The target is a cell wall-binding protein from an Enterorhabdus species.

Target sequence: MQTGWLVWGGGWFYLADTYGQGIGFGDPQYGTMRTGWQFIKHAANMTDWYYFAGGGSGRMQTGWLADGNRTYYLADEAVGSSFNSIDYGTMLHGLHKIGAYDYCFYIKGTDHDLEGRFLDGEMIRDTSWLSVFQDGKHICYGRADANGRVTLIGFDEEDPDMGPRE

Starting minibinder sequence: QKPLTPEQDEALNRVEIAAQQQMYEAYKALKKSGKSNTAELTVPLPGGKTYSFTFDIKKPKEQVLDLDKKVREYLQ

Predicted structure:
Amino acid sequence: MQTGWLVWGGGWFYLADTYGQGIGFGDPQYGTMRTGWQFIKHAANMTDWYYFAGGGSGRMQTGWLADGNRTYYLADEAVGSSFNSIDYGTMLHGLHKIGAYDYCFYIKGTDHDLEGRFLDGEMIRDTSWLSVFQDGKHICYGRADANGRVTLIGFDEEDPDMGPRE
Amino acid sequence: QKPLTPEQDEALNRVEIAAQQQMYEAYKALKKSGKSNTAELTVPLPGGKTYSFTFDIKKPKEQVLDLDKKVREYLQ
């Protein structure tokens, strides 16, 4: 019986296992193909969200993801992740350049004024003042337009030499 | 608050980029001098107009939010 990660038809699939989700041999979910949002341990200290297509598919999604009125990004080549990289398909957080523009994906618990407006990993948009994070560190402030495109605002109270990005 | 058209949103973005550059330069100059916490700034608006405001380095968030509100009102 296949469990864990598998490649088929140029895509990734995940069958519930003990390492990734704590689902053991005796569990009815053991070896089942995961669909929708799934929280999966993919390394010793790394557990992240993935999204798998519904409708009997189970194919891991990458790139832009619309889920209702909320927008997410799942790591792919456009953000420097490759098909066999450990972070491939994981939900982004913080500041990322995607194509010509910068975007910020909300980090739950990091912005009092945004808490309740955005879910964890959701693209911040239509927001005149947001805290901008990169690699888990607050680096500056920003403004997100209606499409989520971010303009950096260079004021950091703790680092006055941080300026607007070009 | 009324949604902006795509054209209005792009215009707002241009104004705010110009404003943040001036505020950042003012912030650096005021911090270096130590003589004042405020500067008078002027940003261009669409249609050849300008918007002038007092920038206070002790309240950068409030200044950015107020600017955003004023420019949105102008565009609509």

All structures and effects on binding described here are computed predictions, not measurements.

Is P to V at position 60 of the binder harmful or helpful to the complex with the target?

Prediction: Very helpful, and this mutant becomes the running best. The starting design cannot be placed reliably on the target. In the mutant, V60 in helix 2 rests against the target's W129 and F155, and its backbone hydrogen bonds to the target's D161. Valine plausibly suits these aromatic neighbours, and it has the backbone NH that proline lacks.

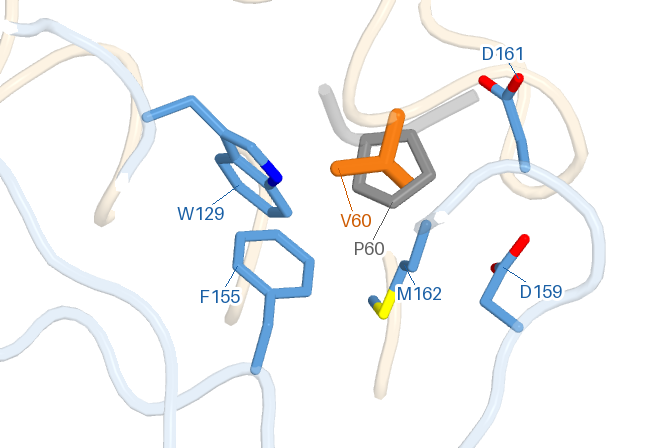
P to V at position 60, with the old side chain in gray, the new one in orange, and target residues including W129, F155 and D161 in blue. In every panel, a dashed line is a polar contact in that particular model; the description keeps to bonds found in a majority of the models.

Would D to R at position 9, together with D to E at position 68, disrupt binding to the target?

Prediction: Yes, modelled binding falls far below the running best. In helix 1, R9 turns a like-charge approach to the target's D126 into a salt bridge, but gives up packing on target A146. In helix 2, E68 still touches target S128 but loses the hydrogen bond to it. The binder shifts, gaining packing on target R143 while shedding contacts with D145, T151 and I153. Neither edit can be blamed alone, and neither is kept.

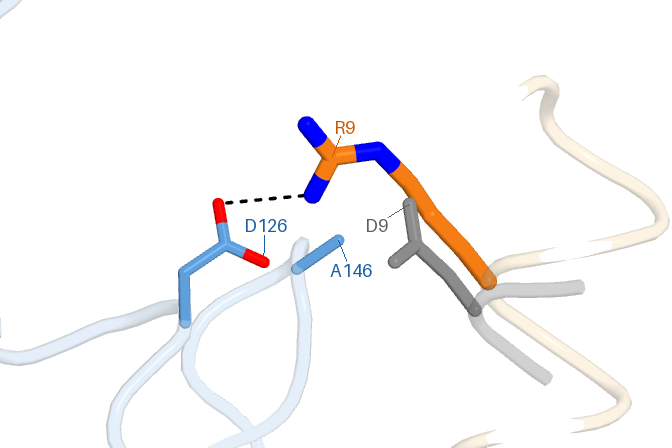
D to R at position 9, with target residues D126 and A146.

What consequence does L to Q at position 65 have for binding?

Prediction: Binding is expected to become much weaker, so L65 stays. This helix 2 leucine only grazes the target's W129, and glutamine likewise just brushes S128 and W129. Yet the binder moves, and helix 1 loses contacts with target A146, D145 and S128. The leucine may help support the binder's own fold, since its light contact hardly explains the loss.

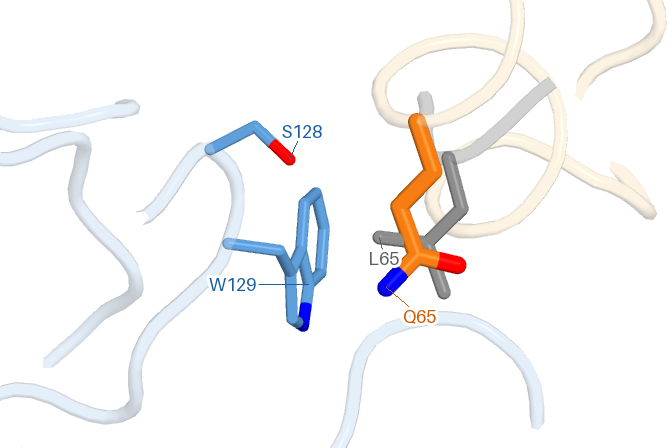
L to Q at position 65, beside the target's S128 and W129.

Does V to N at position 60 harm or help the complex?

Prediction: It does great harm, and V60 is retained. Valine lies against the target's W129 and F155, whereas the asparagine mutant has no dependable bound arrangement. The side chains are similar in size, which suggests that this aromatic patch prefers a nonpolar partner.

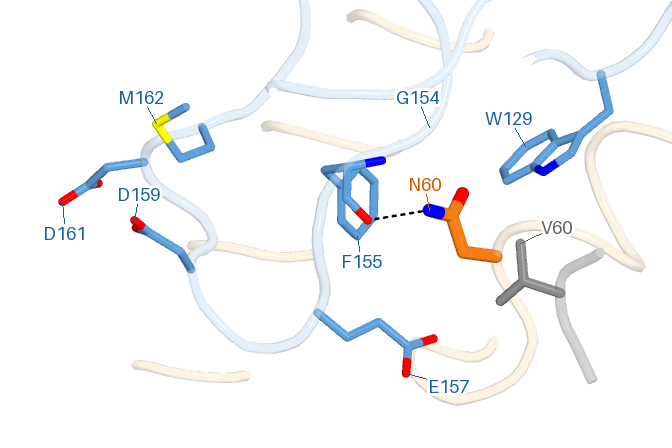
V to N at position 60, among target residues including W129, F155 and D161.

Would N to S at position 13 disrupt binding?

Prediction: Yes, computed binding is weaker, and the edit is dropped. N13 in helix 1 hydrogen bonds to the target's R143 and packs against R143 and D145. Serine preserves the bond but seems too short for the packing. The binder's E16 and D68 also lose their hydrogen bonds to target S128.

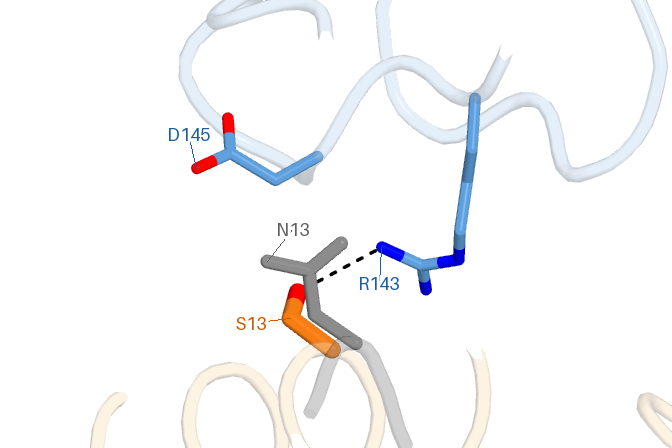
N to S at position 13, with target residues R143 and D145.

What does Q to F at position 20 do to binding?

Prediction: Modelled binding becomes much weaker, leaving the running best unchanged. Q20 in helix 1 hydrogen bonds to the backbone of target S128 and leans on target I153. With phenylalanine, no convincing complex emerges. The rigid ring cannot make that bond and may be too broad for the space.

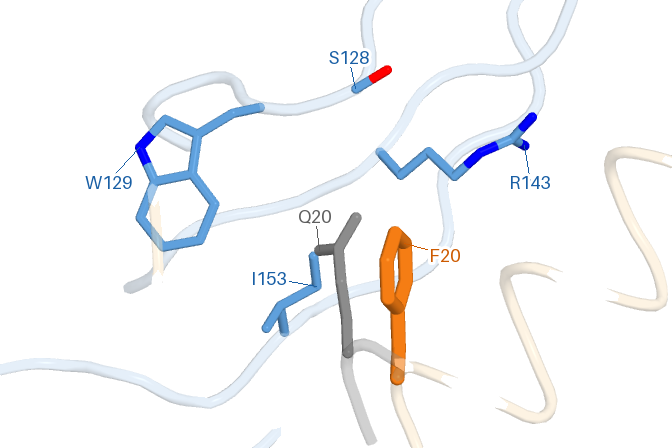
Q to F at position 20, with the target's S128, W129, R143 and I153.

Are I to A at position 17 and Q to M at position 20 together harmful or helpful?

Prediction: Very harmful, and the pair is set aside. I17 in helix 1 touches the target's T151, while alanine makes no lasting contact. M20 stays against target I153 but lacks glutamine's bond to the S128 backbone. The binder slides, losing further contacts with target A146, D145 and S128. Lost bulk at position 17 is a possible cause, though this mutant does not separate the edits.

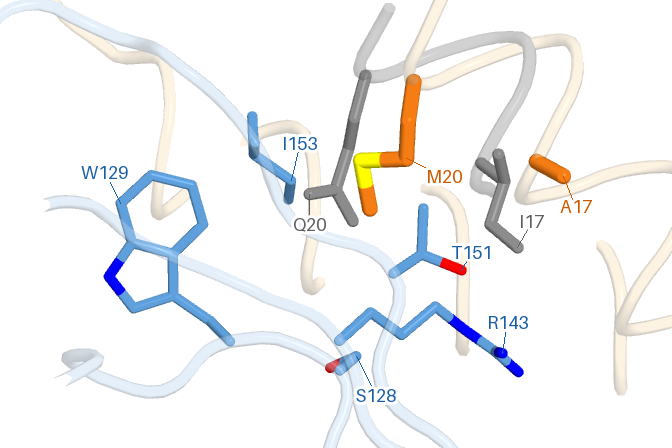
I to A at position 17 and Q to M at position 20, with target residues including S128, T151 and I153.

Would Y to F at position 24, combined with K to L at position 61, disrupt binding?

Prediction: Yes, binding is expected to suffer badly, and neither edit is carried forward. Y24 in helix 1 lies along target I153, G154 and F155 and hydrogen bonds to the G154 backbone. Phenylalanine, lacking the hydroxyl, loses that bond and the I153 contact. In helix 2, L61 packs against target W129 and R165 but cannot replace lysine's salt bridge to D113. The binder shifts, and its D9, N13 and V60 lose packing. Either edit, or both, could be responsible.

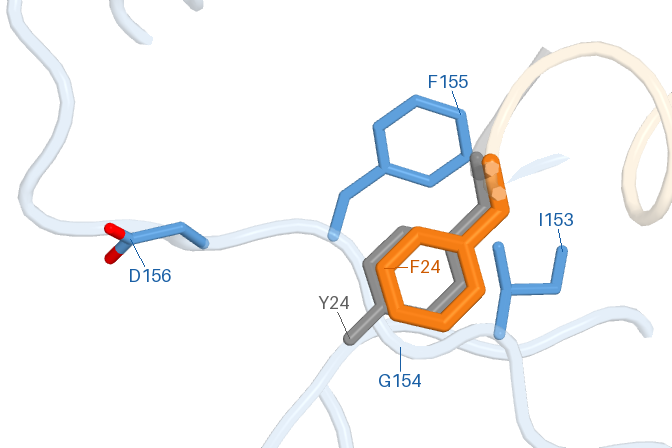
Y to F at position 24, with target residues I153, G154, F155 and D156.

What consequence does V to T at position 64 have for binding?

Prediction: Computed binding becomes far weaker, so V64 remains. This helix 2 valine sits against the target's S128 and W129, and the threonine mutant finds no reliable placement. Threonine has almost the same shape, so the likely problem is a hydroxyl where a methyl group provided nonpolar packing.

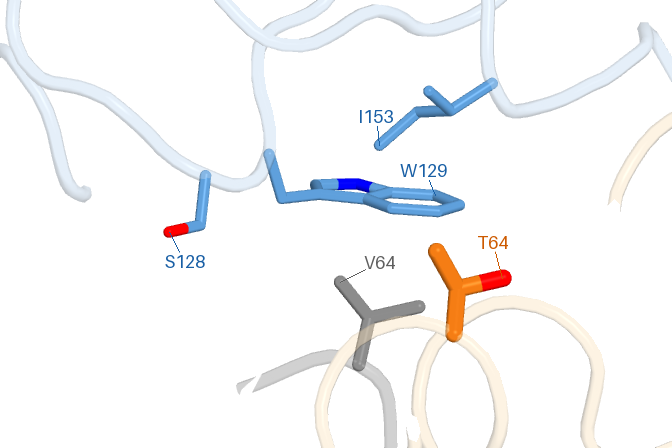
V to T at position 64, near the target's S128, W129 and I153.

Is K to W at position 61 harmful or helpful to the complex?

Prediction: Strongly harmful, and the running best keeps K61. Lysine pairs its charge with target D113 while packing against W129. With tryptophan, the binder's position on the target becomes uncertain. As in the mutant carrying L61, the positive charge is gone, which suggests that extra hydrophobic surface is a poor substitute for it.

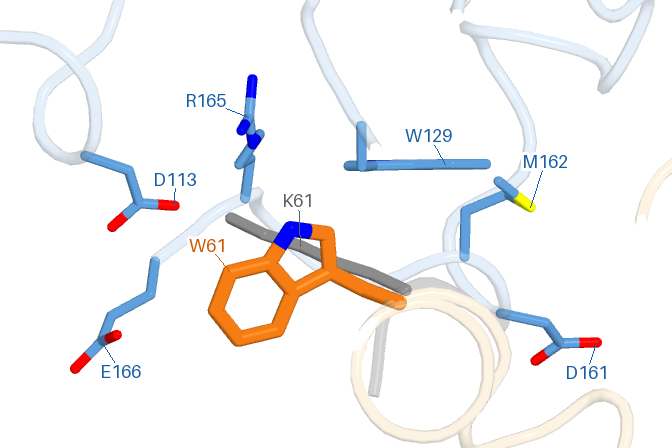
K to W at position 61, with target residues including D113, W129 and R165.

Would R to K at position 72 disrupt binding to the target?

Prediction: Yes, modelled binding drops sharply, and R72 stays. This helix 2 arginine forms a salt bridge with target D126, despite lying near the positive R143. Lysine holds no stable contact, and the binder shifts, losing helix 1 contacts with target A146, D145 and S128. Charge alone appears insufficient without arginine's reach and broad, hydrogen-bonding tip.

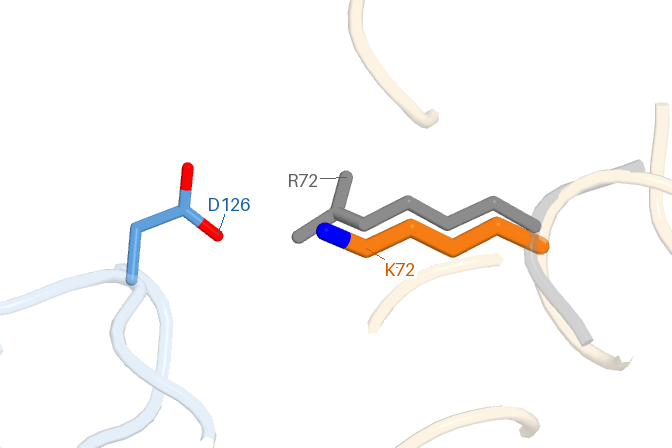
R to K at position 72, with target residue D126.

How do Y to F at position 27 and V to I at position 64 together affect binding?

Prediction: Binding is expected to be much weaker, and both edits are discarded. In the running best, Y27 in helix 1 meets target F155 and M162, while V64 meets S128 and W129. The mutant yields no trustworthy complex. The missing hydroxyl might matter, or isoleucine might crowd its neighbours, but the effects cannot be told apart.

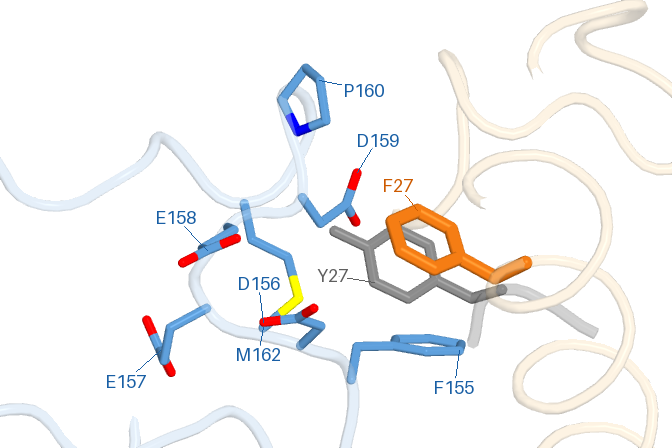
Y to F at position 27, with target residues including F155 and M162.

Is E to K at position 62 harmful or helpful to the complex?

Prediction: Helpful, and K62 joins V60 in the running best. Neither side chain at this helix 2 position touches the target consistently, and the binder's Y24 even loses its hydrogen bond to target G154, so the contacts do not explain the gain. One possibility is that a positive charge sits more comfortably near the acidic stretch around the target's D161.

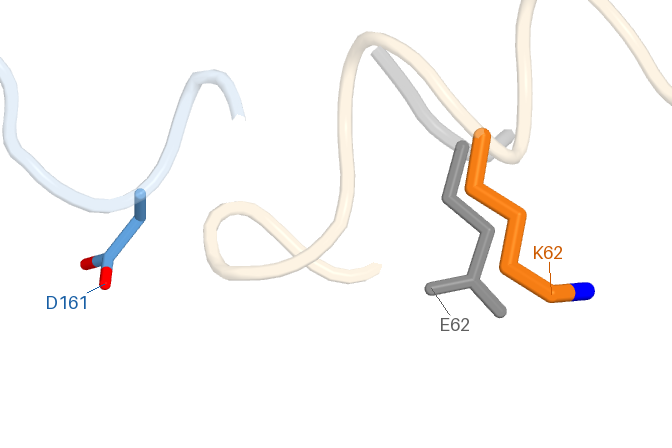
E to K at position 62, with target residue D161.

Would I to V at position 17, together with Q to M at position 20, disrupt binding?

Prediction: No, computed binding improves, and this mutant becomes the running best. V17 preserves the contact with target T151. M20 gives up the bond to the target's S128 backbone but now reaches W129 and R143 as well as I153. The binder's L12 gains packing on target R143, and its D9 gains a hydrogen bond to the A146 backbone, though it also nears the like-charged D145. The contrast with the earlier A17 and M20 mutant suggests that holding on to T151 matters, although K62 is now present too and neither new edit is tested alone.

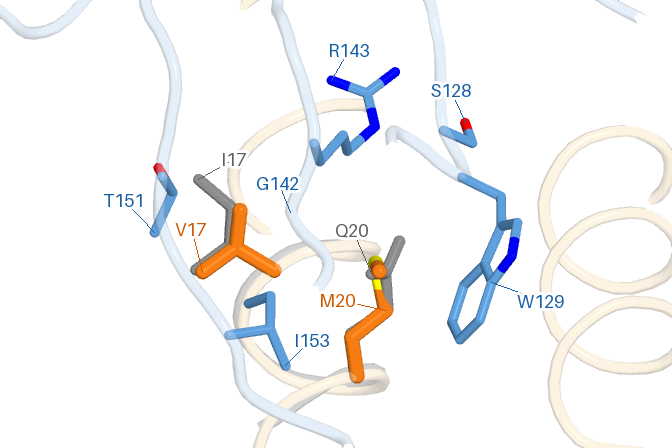
I to V at position 17 and Q to M at position 20, with target residues including W129, R143, T151 and I153.

What consequence does R to M at position 72 have for binding?

Prediction: Modelled binding becomes much weaker, so the edit is not kept. Methionine is long but uncharged, and it makes no persistent contact in place of the salt bridge to target D126. The binder's D68 gains a salt bridge with target R143, which apparently does not compensate.

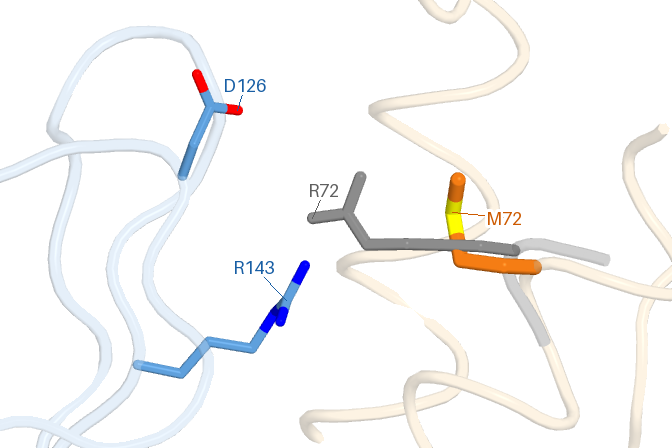
R to M at position 72, with the target's D126 and R143.

Does R to D at position 72 harm or help the complex?

Prediction: It harms it greatly, and R72 is retained. Aspartate is short, shares the charge of target D126 and does not engage the target. The binder's D68 again pairs with target R143, while its D9 and L12 lose their packing on A146 and R143, respectively. Lysine, methionine and aspartate all forfeit the D126 bridge, making that the likeliest common cause.

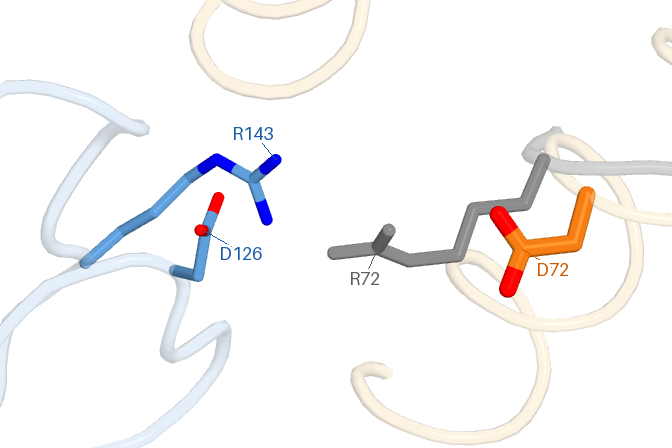
R to D at position 72, with the target's D126 and R143.

The best design overall carries I to V at position 17, Q to M at position 20, P to V at position 60 and E to K at position 62. It is predicted to bind far better than the start, with a confidently modelled interface.

Final sequence: QKPLTPEQDEALNRVEVAAMQQMYEAYKALKKSGKSNTAELTVPLPGGKTYSFTFDIKKVKKQVLDLDKKVREYLQ

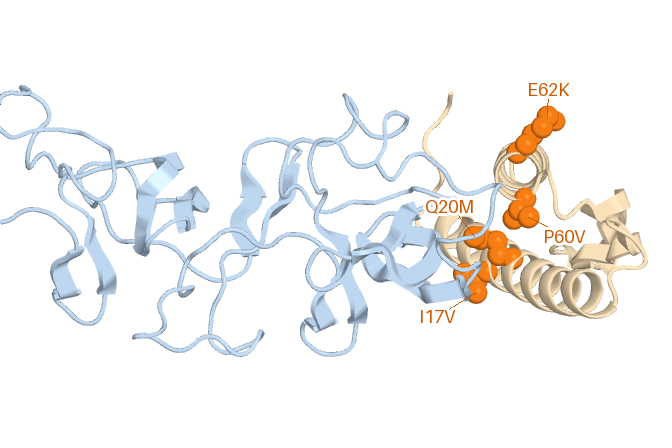
The whole final complex, with the target in pale blue, the binder in pale orange and the side chains that differ from the start as orange spheres.

The predictions favor a binder that covers the target's W129, I153 and F155 with nonpolar side chains and places specific polar contacts around them. On helix 2, that means compact valines at positions 60 and 64, lysine at 61 for target D113 and arginine at 72 for target D126, with the binder's D68 hydrogen bonding to S128. Lysine at 62 and leucine at 65 are also preferred, despite little or no direct contact.

On helix 1, the favored combination is valine at 17 against target T151 and flexible methionine at 20 among W129, R143 and I153. The binder's N13 and E16 engage target R143, and its Y24 and Y27 cover F155, although the value of their hydroxyls is not tested separately.

The predictions argue against proline at binder position 60, polar replacements at 60, 64 or 65, bulky rings at 20 or 61, a shorter side chain at 13 and giving up arginine at 72. They also favor preserving the fit of both helices as a whole, since a mutant can gain a salt bridge and still fare much worse when other contacts are lost.